A single tryptophan occurs in the target, a phage tail protein sequence from Vibrionaceae that may represent one domain. It lies on a strand of the site considered here, among aromatic and charged residues. The binder is a nanobody with three complementarity-determining loops, CDR1 to CDR3.

Target sequence: MEIFEIKLGNSIGPVKLGMTETEVNNVIGAPDCIYGHRHHFLDGLMVDFDNEGRVEFIEAAASELFSTTLLGFDVHRTLATNVLERIQLEGNYDHSDPELGYSYVFKELQLSFWRPTLPDLEEGERLYFQSVAIAAEGYFE

Starting nanobody: EVQLVESGGGLVQTGDSLRLSCAASGSTSRINAMAWFRQAPGKQRELVARVDDAGSTYYADFAKVRFTISRDTAKQTVYLQMSSLRPEDTAVYYCAVGRGMLSYWGQGTQVTVSS

Computed backbone of the complex, before any changes:
């Protein structure tokens, strides 16, 4: 299983913010499919390009082909509450986010997490994030 | 800038069906996620269904059997087909879209299901 480390403000695994399409394809191969500006790779890695053809957003969903790590832990296999606790040592998430609970956006880190289910009191600590994303400066306003 | 207009809500009876529509306009070519949420009085807003640009869907447990999310790319429209409606489905239903993050939200459309 390949391990893709998140480097905040920079990259997920081999894909870096600011890369051209050709550069992305050179480091991870051709996309599985393309929808508009979004290229899909490896059954869970999604790369969006800006209007100048450069990577502005990288999203990693839970995948069986790779794991995604941040600060030494697997973001999809660590309880969401523990992920948030650790990341909050680095920055704060937007408490005014209308999707808060499903989404946690750390604007200062240009980092976001998402899950399809809100925790309830009985199950909250067992839920995992389905995706994590990083973005170019200014993407999360 | 993306603008969203929901429609299709209303007052219906238990067991009825409704189709909600959400028309998106503006800079929509970069939208890669679309969803319906609902909020009943006194409750948290909750996800009903989400669809991405590849057609993958997620549904809340209460929606899995009775509701279907879909999109019409040519019309820039996302739909929620709701069947077998129950009084507990009474809520304001919101359309939301975005790139990675659901940044754009409609004003909502009321669905009221009477017993």
């Amino acid at each position: 299983m390949e391990i893709f480390e998140i480097k905040l403000g920079n990259s997920i695994g081999p894909v870096k913010l600011g890369m051209t399409e050709t550069e992305v394809n050179n480091v991870i191969g051709a996309p599985d499919c393309i929808y508009g500006h979004r290229h899909h790779f490896l059954d869970g890695l999604m790369v969006d390009f800006d209007n100048e053809g450069r990577v502005e957003f990288i999203e990693a969903a839970a995948s069986e082909l790779f794991s995604t790590t941040l600060l030494g832990f697997d973001v999809h296999r660590t309880l969401a509450t523990n992920v948030l606790e650790r990341i909050q040592l680095e920055g704060n998430y937007d408490h005014s986010d209308p999707e808060l609970g499903y989404s946690y956006v750390f604007k200062e880190l240009q980092l976001s997490f998402w899950r399809p289910t809100l925790p309830d009191l009985e199950e909250g600590e067992r839920l995992y994030f389905q995706s994590v994303a990083i973005a170019a400066e200014g993407y999360f306003e | 800038e993306v603008q969203l207009v929901e429609s299709g809500g209303g007052l219906v009876q238990t067991g009825d069906s409704l189709r909600l529509s959400c028309a998106a306009s503006g800079s929509t070519s970069r939208i890669n996620a679309m969803a319906w949420f609902r909020q009943a009085p006194g409750k948290q807003r909750e996800l009903v269904a989400r669809v991405d640009d590849a057609g993958s869907t997620y549904y809340a447990d209460f929606a899995k059997v009775r509701f279907t999310i879909s999109r019409d790319t040519a019309k820039q429209t996302v739909y929620l087909q709701m069947s077998s409606l129950r009084p507990e489905d009474t809520a304001v239903y919101y359309c939301a879209v975005g790139r990675g993050m659901l940044s754009y939200w409609g004003q909502g459309t009321q669905v009221t299901v009477s017993s």

All structures and outcomes described here are computational predictions, and none has been measured. Numbering runs sequentially along each chain, without an antibody scheme. Each variant is made from the best design so far, called the working design. This is initially the starting nanobody, which cannot be placed reliably on the target.

## Variant 1: positions 50 and 53

With arginine 50 to threonine and aspartate 53 to threonine in the binder's CDR2, predicted affinity decreases relative to the working design. Two charged side chains become small, neutral ones. Neither design has a dependable binding geometry, so contacts cannot explain the difference. The starting sequence is retained.

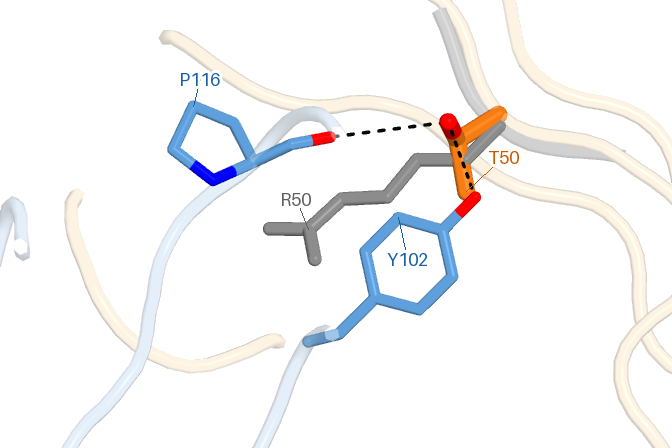
Arginine 50 to threonine, with the old binder laid onto the new pose, showing the old side chain in gray, the new one in orange, and target Tyr102 and Pro116 in blue. Throughout, dashed lines are the polar contacts of just the one model drawn; the text goes by what most predictions agree on, which may be fewer bonds.

## Variant 2: positions 32 and 58

Given asparagine 32 to histidine in CDR1 and tyrosine 58 to phenylalanine in CDR2, binding is expected to improve. A defined complex emerges, with His32 against target Arg38 and Phe58 against target Pro116. Flat rings suit both the guanidinium group of arginine and the ring of proline, although the two contributions cannot be separated. Both substitutions are carried forward.

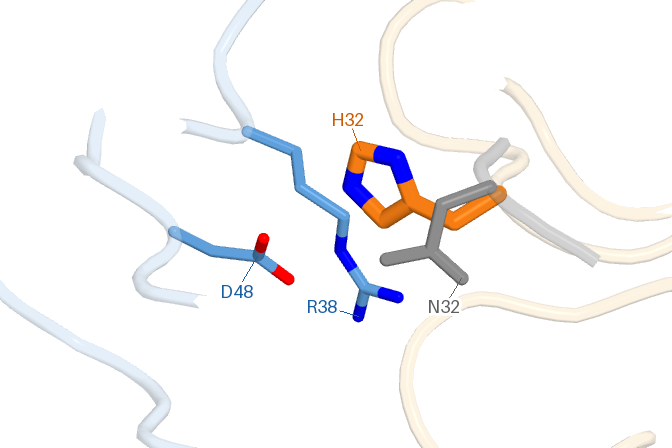
Asparagine 32 to histidine, with target Arg38 and Asp48.

## Variant 3: position 58

With phenylalanine 58 to leucine in CDR2, the binder is predicted to grip the target less well. Phe58 rests on target Pro116, whereas the leucine variant has no reliable placement. Since leucine is also hydrophobic, the proline probably favors an aromatic face in particular. Phe58 stays.

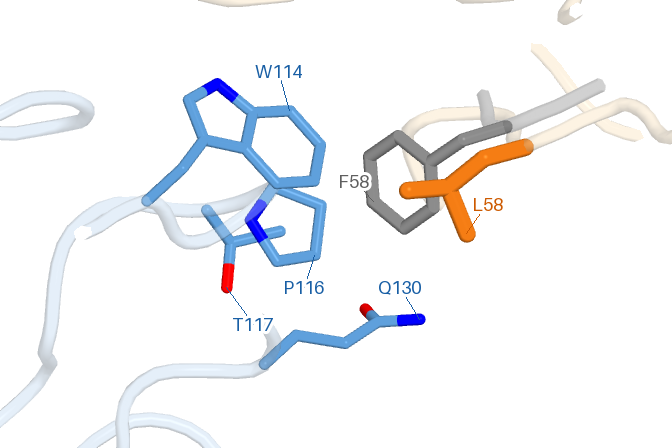
Phenylalanine 58 to leucine, with target Trp114, Pro116, Thr117 and Gln130.

## Variant 4: position 50

The arginine 50 to leucine variant, in CDR2, is kept, with stronger predicted binding. Arg50 forms a salt bridge with target Glu99 and lies against target Trp114. Leu50 preserves only the tryptophan contact, while Glu99 gains a hydrogen bond from the backbone of binder Leu102. A compact nonpolar side chain plausibly suits the indole ring while freeing the glutamate to engage CDR3.

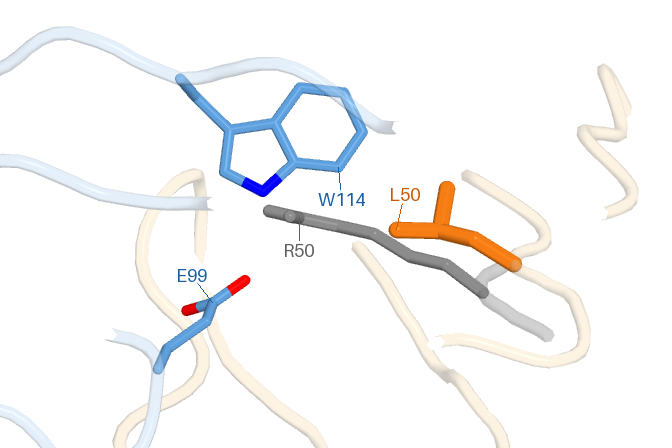
Arginine 50 to leucine, with target Glu99 and Trp114.

## Variant 5: positions 54 and 102

With alanine 54 to tyrosine in CDR2 and leucine 102 to serine in CDR3, computed affinity falls far below that of the working design. Beforehand, Ala54 touches target Tyr35, and Leu102 both packs against and hydrogen-bonds to target Glu99. Afterward, no credible complex is found. Tyrosine may crowd its neighbors, or serine may be too small to support the Glu99 contact. Neither is adopted.

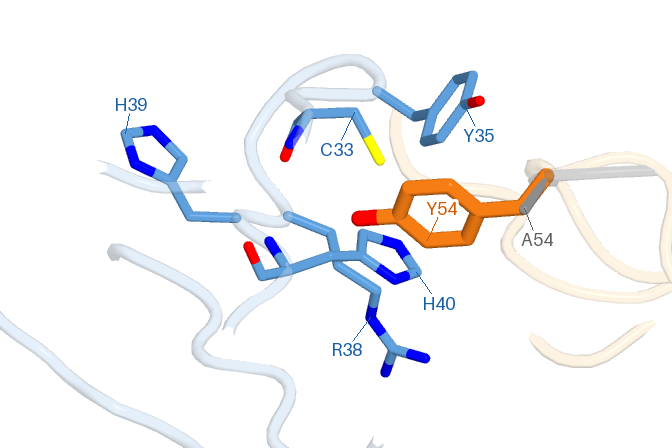
Alanine 54 to tyrosine, with the variant laid onto the earlier design's pose beside target Cys33, Tyr35, Arg38, His39 and His40.

## Variant 6: positions 29 and 102

Given serine 29 to phenylalanine in CDR1 and leucine 102 to tyrosine in CDR3, expected binding is greatly diminished. Ser29 only grazes target His37, while Leu102 engages target Glu99. With both enlarged, the binder's position becomes uncertain. Either ring could be hard to accommodate, as could the tyrosine hydroxyl, and the pair is discarded.

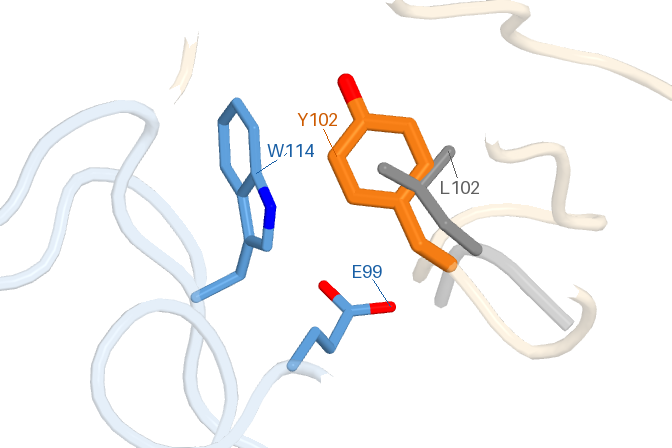
Leucine 102 to tyrosine, with target Glu99 and Trp114.

## Variant 7: position 53

With aspartate 53 to asparagine in CDR2, the modelled grip on the target is much weaker. Asp53 lies against target Tyr35 and hydrogen-bonds to target His40, but the variant lacks a well-defined pose. Asparagine has nearly the same shape without the charge, suggesting that the carboxylate matters, perhaps because target Arg38 is nearby. Asp53 is retained.

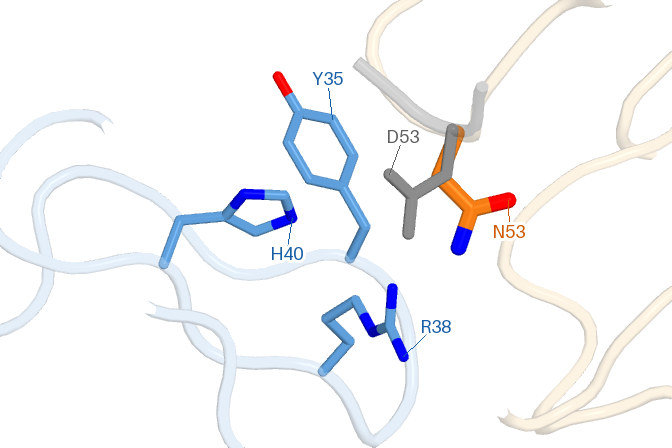
Aspartate 53 to asparagine, with target Tyr35, Arg38 and His40.

## Variant 8: position 53

The aspartate 53 to alanine variant is dropped, with far weaker predicted binding. Alanine has no side-chain group to bond with target His40 and offers less surface to target Tyr35, and again the binder cannot be placed reliably. Together with the asparagine result, this points to a need for negative charge here.

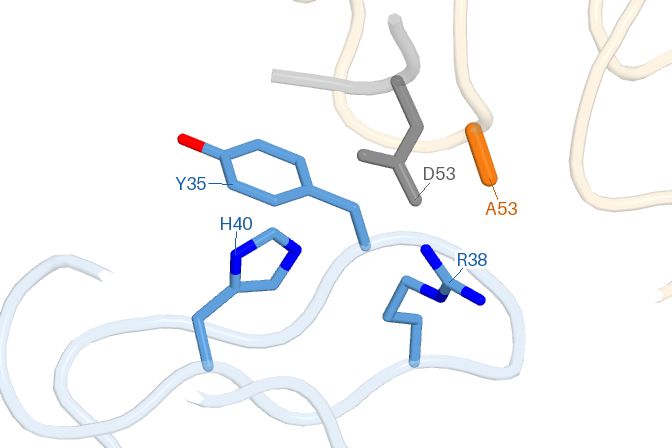
Aspartate 53 to alanine, with target Tyr35, Arg38 and His40.

## Variant 9: positions 32 and 58

With histidine 32 to serine in CDR1 and phenylalanine 58 to tryptophan in CDR2, predicted affinity roughly matches that of the working design. Ser32 still touches target Arg38, and Trp58 keeps target Pro116 while also reaching Trp114. Binder Arg99 gains packing and a salt bridge with target Asp48, but approaches the like-charged Arg38.

Binder Asp53 loses its hydrogen bond to target His40, so that bond alone is unlikely to explain the value of the aspartate. Gains and losses may cancel, and the working design is unchanged.

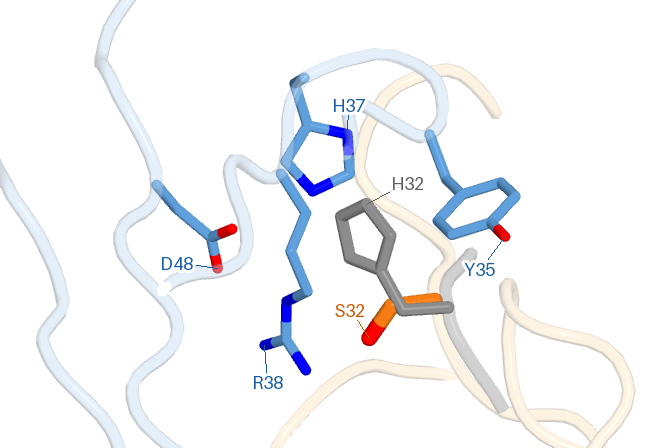
Histidine 32 to serine, with target Tyr35, His37, Arg38 and Asp48.

## Variant 10: positions 58 and 99

Given phenylalanine 58 to asparagine in CDR2 and arginine 99 to proline in CDR3, binding is expected to weaken sharply. In the working design, Phe58 covers target Pro116, while Arg99 forms a salt bridge with target Glu56 and touches target Tyr139. The variant has no trustworthy pose. Losing the ring is probably costly, as with leucine at 58, and proline both removes a charge and constrains the loop. Neither substitution is kept.

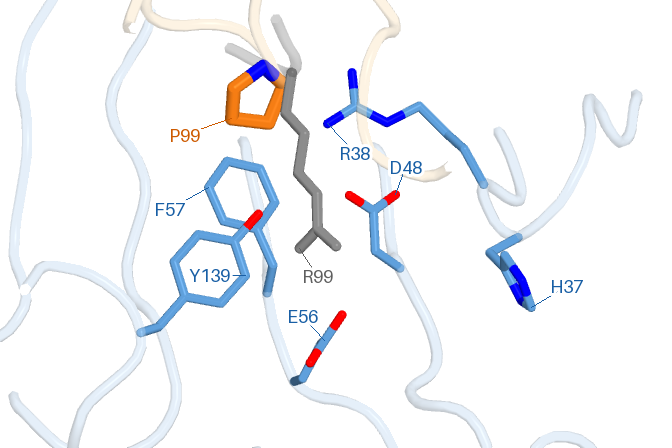
Arginine 99 to proline, with target His37, Arg38, Asp48, Glu56, Phe57 and Tyr139.

## Variant 11: positions 98 and 102

With glycine 98 to arginine and leucine 102 to phenylalanine, both in CDR3, the binder is predicted to grip the target far better. Gly98 has no consistent contact, whereas Arg98 forms a salt bridge with target Glu59, despite lying near the positive target Arg38. Phe102 preserves leucine's packing and backbone hydrogen bond with target Glu99.

Elsewhere, binder His32 gains a hydrogen bond to target Arg38 and contact with target Phe57, while binder Arg99 leaves target Tyr139. The new ion pair is a plausible contributor, but neither substitution is tested alone. Both enter the working design.

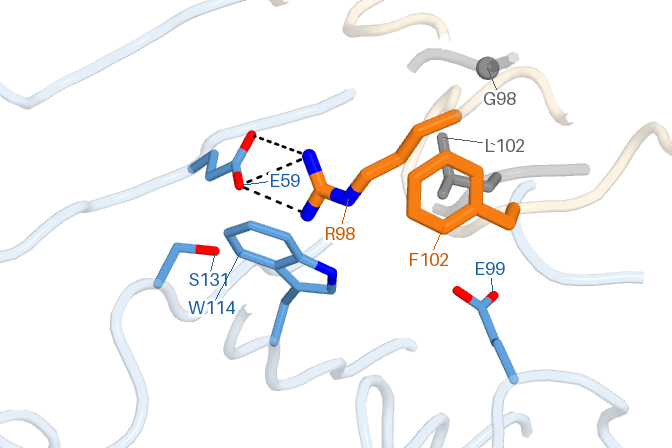
Leucine 102 to phenylalanine and glycine 98 to arginine, with target Glu59, Glu99, Trp114 and Ser131.

## Variant 12: positions 98 and 101

The variant with arginine 98 to asparagine and methionine 101 to lysine, both in CDR3, is dropped, with weaker predicted binding. Asn98 makes no lasting contact, forfeiting the bridge to target Glu59. Lys101 keeps methionine's contacts with target Val105 and Phe140, and adds a salt bridge to Glu99, a hydrogen bond to Ser103 and packing against Ser112 on the target.

Binder Phe37 also reaches Glu99, but binder His32 loses target Asp48 and Phe57. The added contacts apparently do not offset these losses, and partly burying a lysine may carry its own cost.

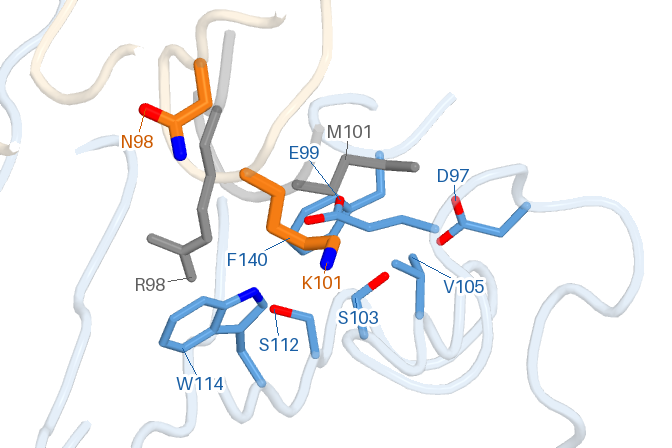
Methionine 101 to lysine and arginine 98 to asparagine, with target residues including Glu99, Ser103, Val105, Ser112 and Phe140.

## Variant 13: positions 30 and 50

With arginine 30 to tyrosine in CDR1 and leucine 50 to isoleucine in CDR2, computed affinity is about level with the working design. Tyr30 retains the contact with target His37 and the hydrogen bond to target Asn51. It gives up the salt bridge to target Glu56, which binder Arg99 takes over, possibly in compensation. Ile50, like leucine, meets target Trp114.

Binder Phe37 gains contact with target Glu99. Binder His32 loses its hydrogen bond to target Arg38 and its contact with target Phe57, and binder Asp53 loses a salt bridge that it makes with Arg38 in the working design. The substitutions are not carried forward.

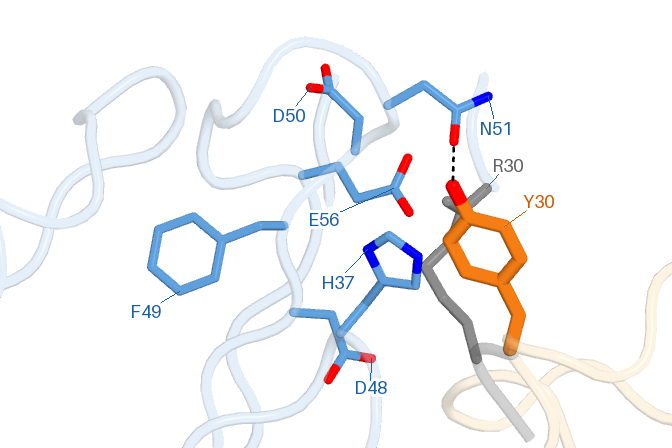
Arginine 30 to tyrosine, with target residues including His37, Asn51 and Glu56.

## Variant 14: position 102

Given phenylalanine 102 to arginine in CDR3, expected binding is diminished. Although arginine could in principle pair with target Glu99, it loses both the packing and the backbone hydrogen bond there and lies against target Phe140.

Binder Phe37 now touches Glu99, the backbone of binder Gly100 bonds to target Tyr139, and binder Met101 reaches target Phe57, while binder His32 loses target Asp48 and Phe57. A nonpolar side chain at 102 may hold CDR3 in a more favorable arrangement. Phe102 stays.

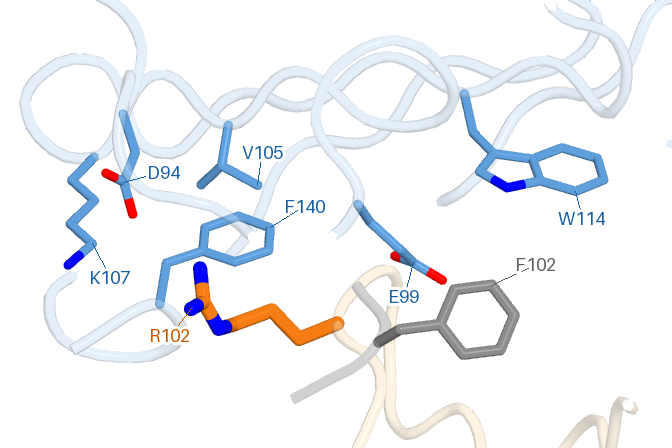
Phenylalanine 102 to arginine, with target residues including Glu99, Trp114 and Phe140.

## Variant 15: positions 29 and 54

With serine 29 to phenylalanine in CDR1 and alanine 54 to phenylalanine in CDR2, the binder is modelled to hold the target less well. Ser29 rests against target His37, but Phe29 finds no stable partner. Phe54 extends alanine's contact with target Tyr35 to Cys33 and His40, while binder Asp53 loses its hydrogen bond to that histidine. The larger ring may disturb the adjacent aspartate, although the loss at 29 could equally be responsible. Neither substitution is adopted.

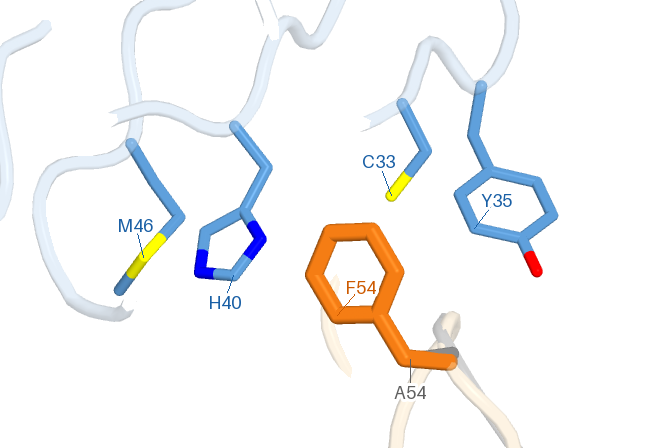
Alanine 54 to phenylalanine, with target Cys33, Tyr35, His40 and Met46.

## Final design and target preferences

The best design is variant 11, predicted to bind far better than the start, with moderate confidence in its modelled interface. It carries asparagine 32 to histidine, arginine 50 to leucine, tyrosine 58 to phenylalanine, glycine 98 to arginine and leucine 102 to phenylalanine.

Final nanobody: EVQLVESGGGLVQTGDSLRLSCAASGSTSRIHAMAWFRQAPGKQRELVALVDDAGSTFYADFAKVRFTISRDTAKQTVYLQMSSLRPEDTAVYYCAVRRGMFSYWGQGTQVTVSS

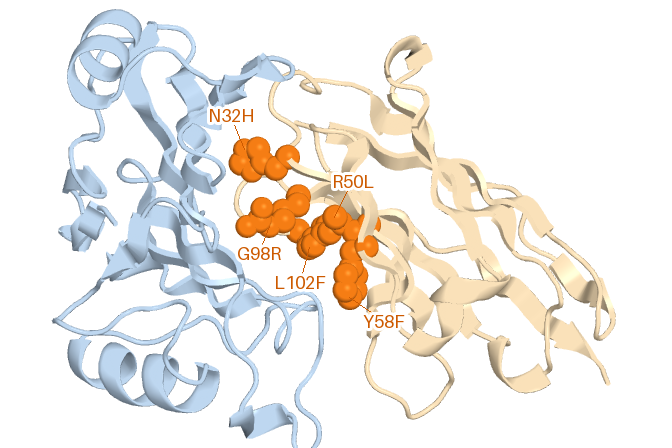
The final complex, with the target in pale blue, the binder in pale orange and side chains that differ from the start as orange spheres.

On the polar side of the site, the predictions favor a negative charge at binder position 53, facing target Arg38 and His40. They also favor binder His32 against target Arg38, Asp48 and Phe57, and binder Arg98 paired with target Glu59, although both preferences rest on double substitutions.

Elsewhere, they favor an aliphatic residue at binder position 50 against target Trp114, an aromatic ring at 58 over target Pro116, and phenylalanine or leucine at 102, with its backbone bonded to target Glu99. Binder Met101 covers target Val105 and Phe140. Framework residues Phe37, Gln44, Leu47 and Trp105 contact the target loop from Pro98 to Tyr102, but their importance is untested.

The predictions argue against neutralizing Asp53, removing the ring at 58, or placing arginine at 50 or 102. Less directly, they disfavor large rings at 29 and 54, proline at 99, and serine or tyrosine at 102. Additional contacts do not ensure better predicted binding when they come at the expense of established ones.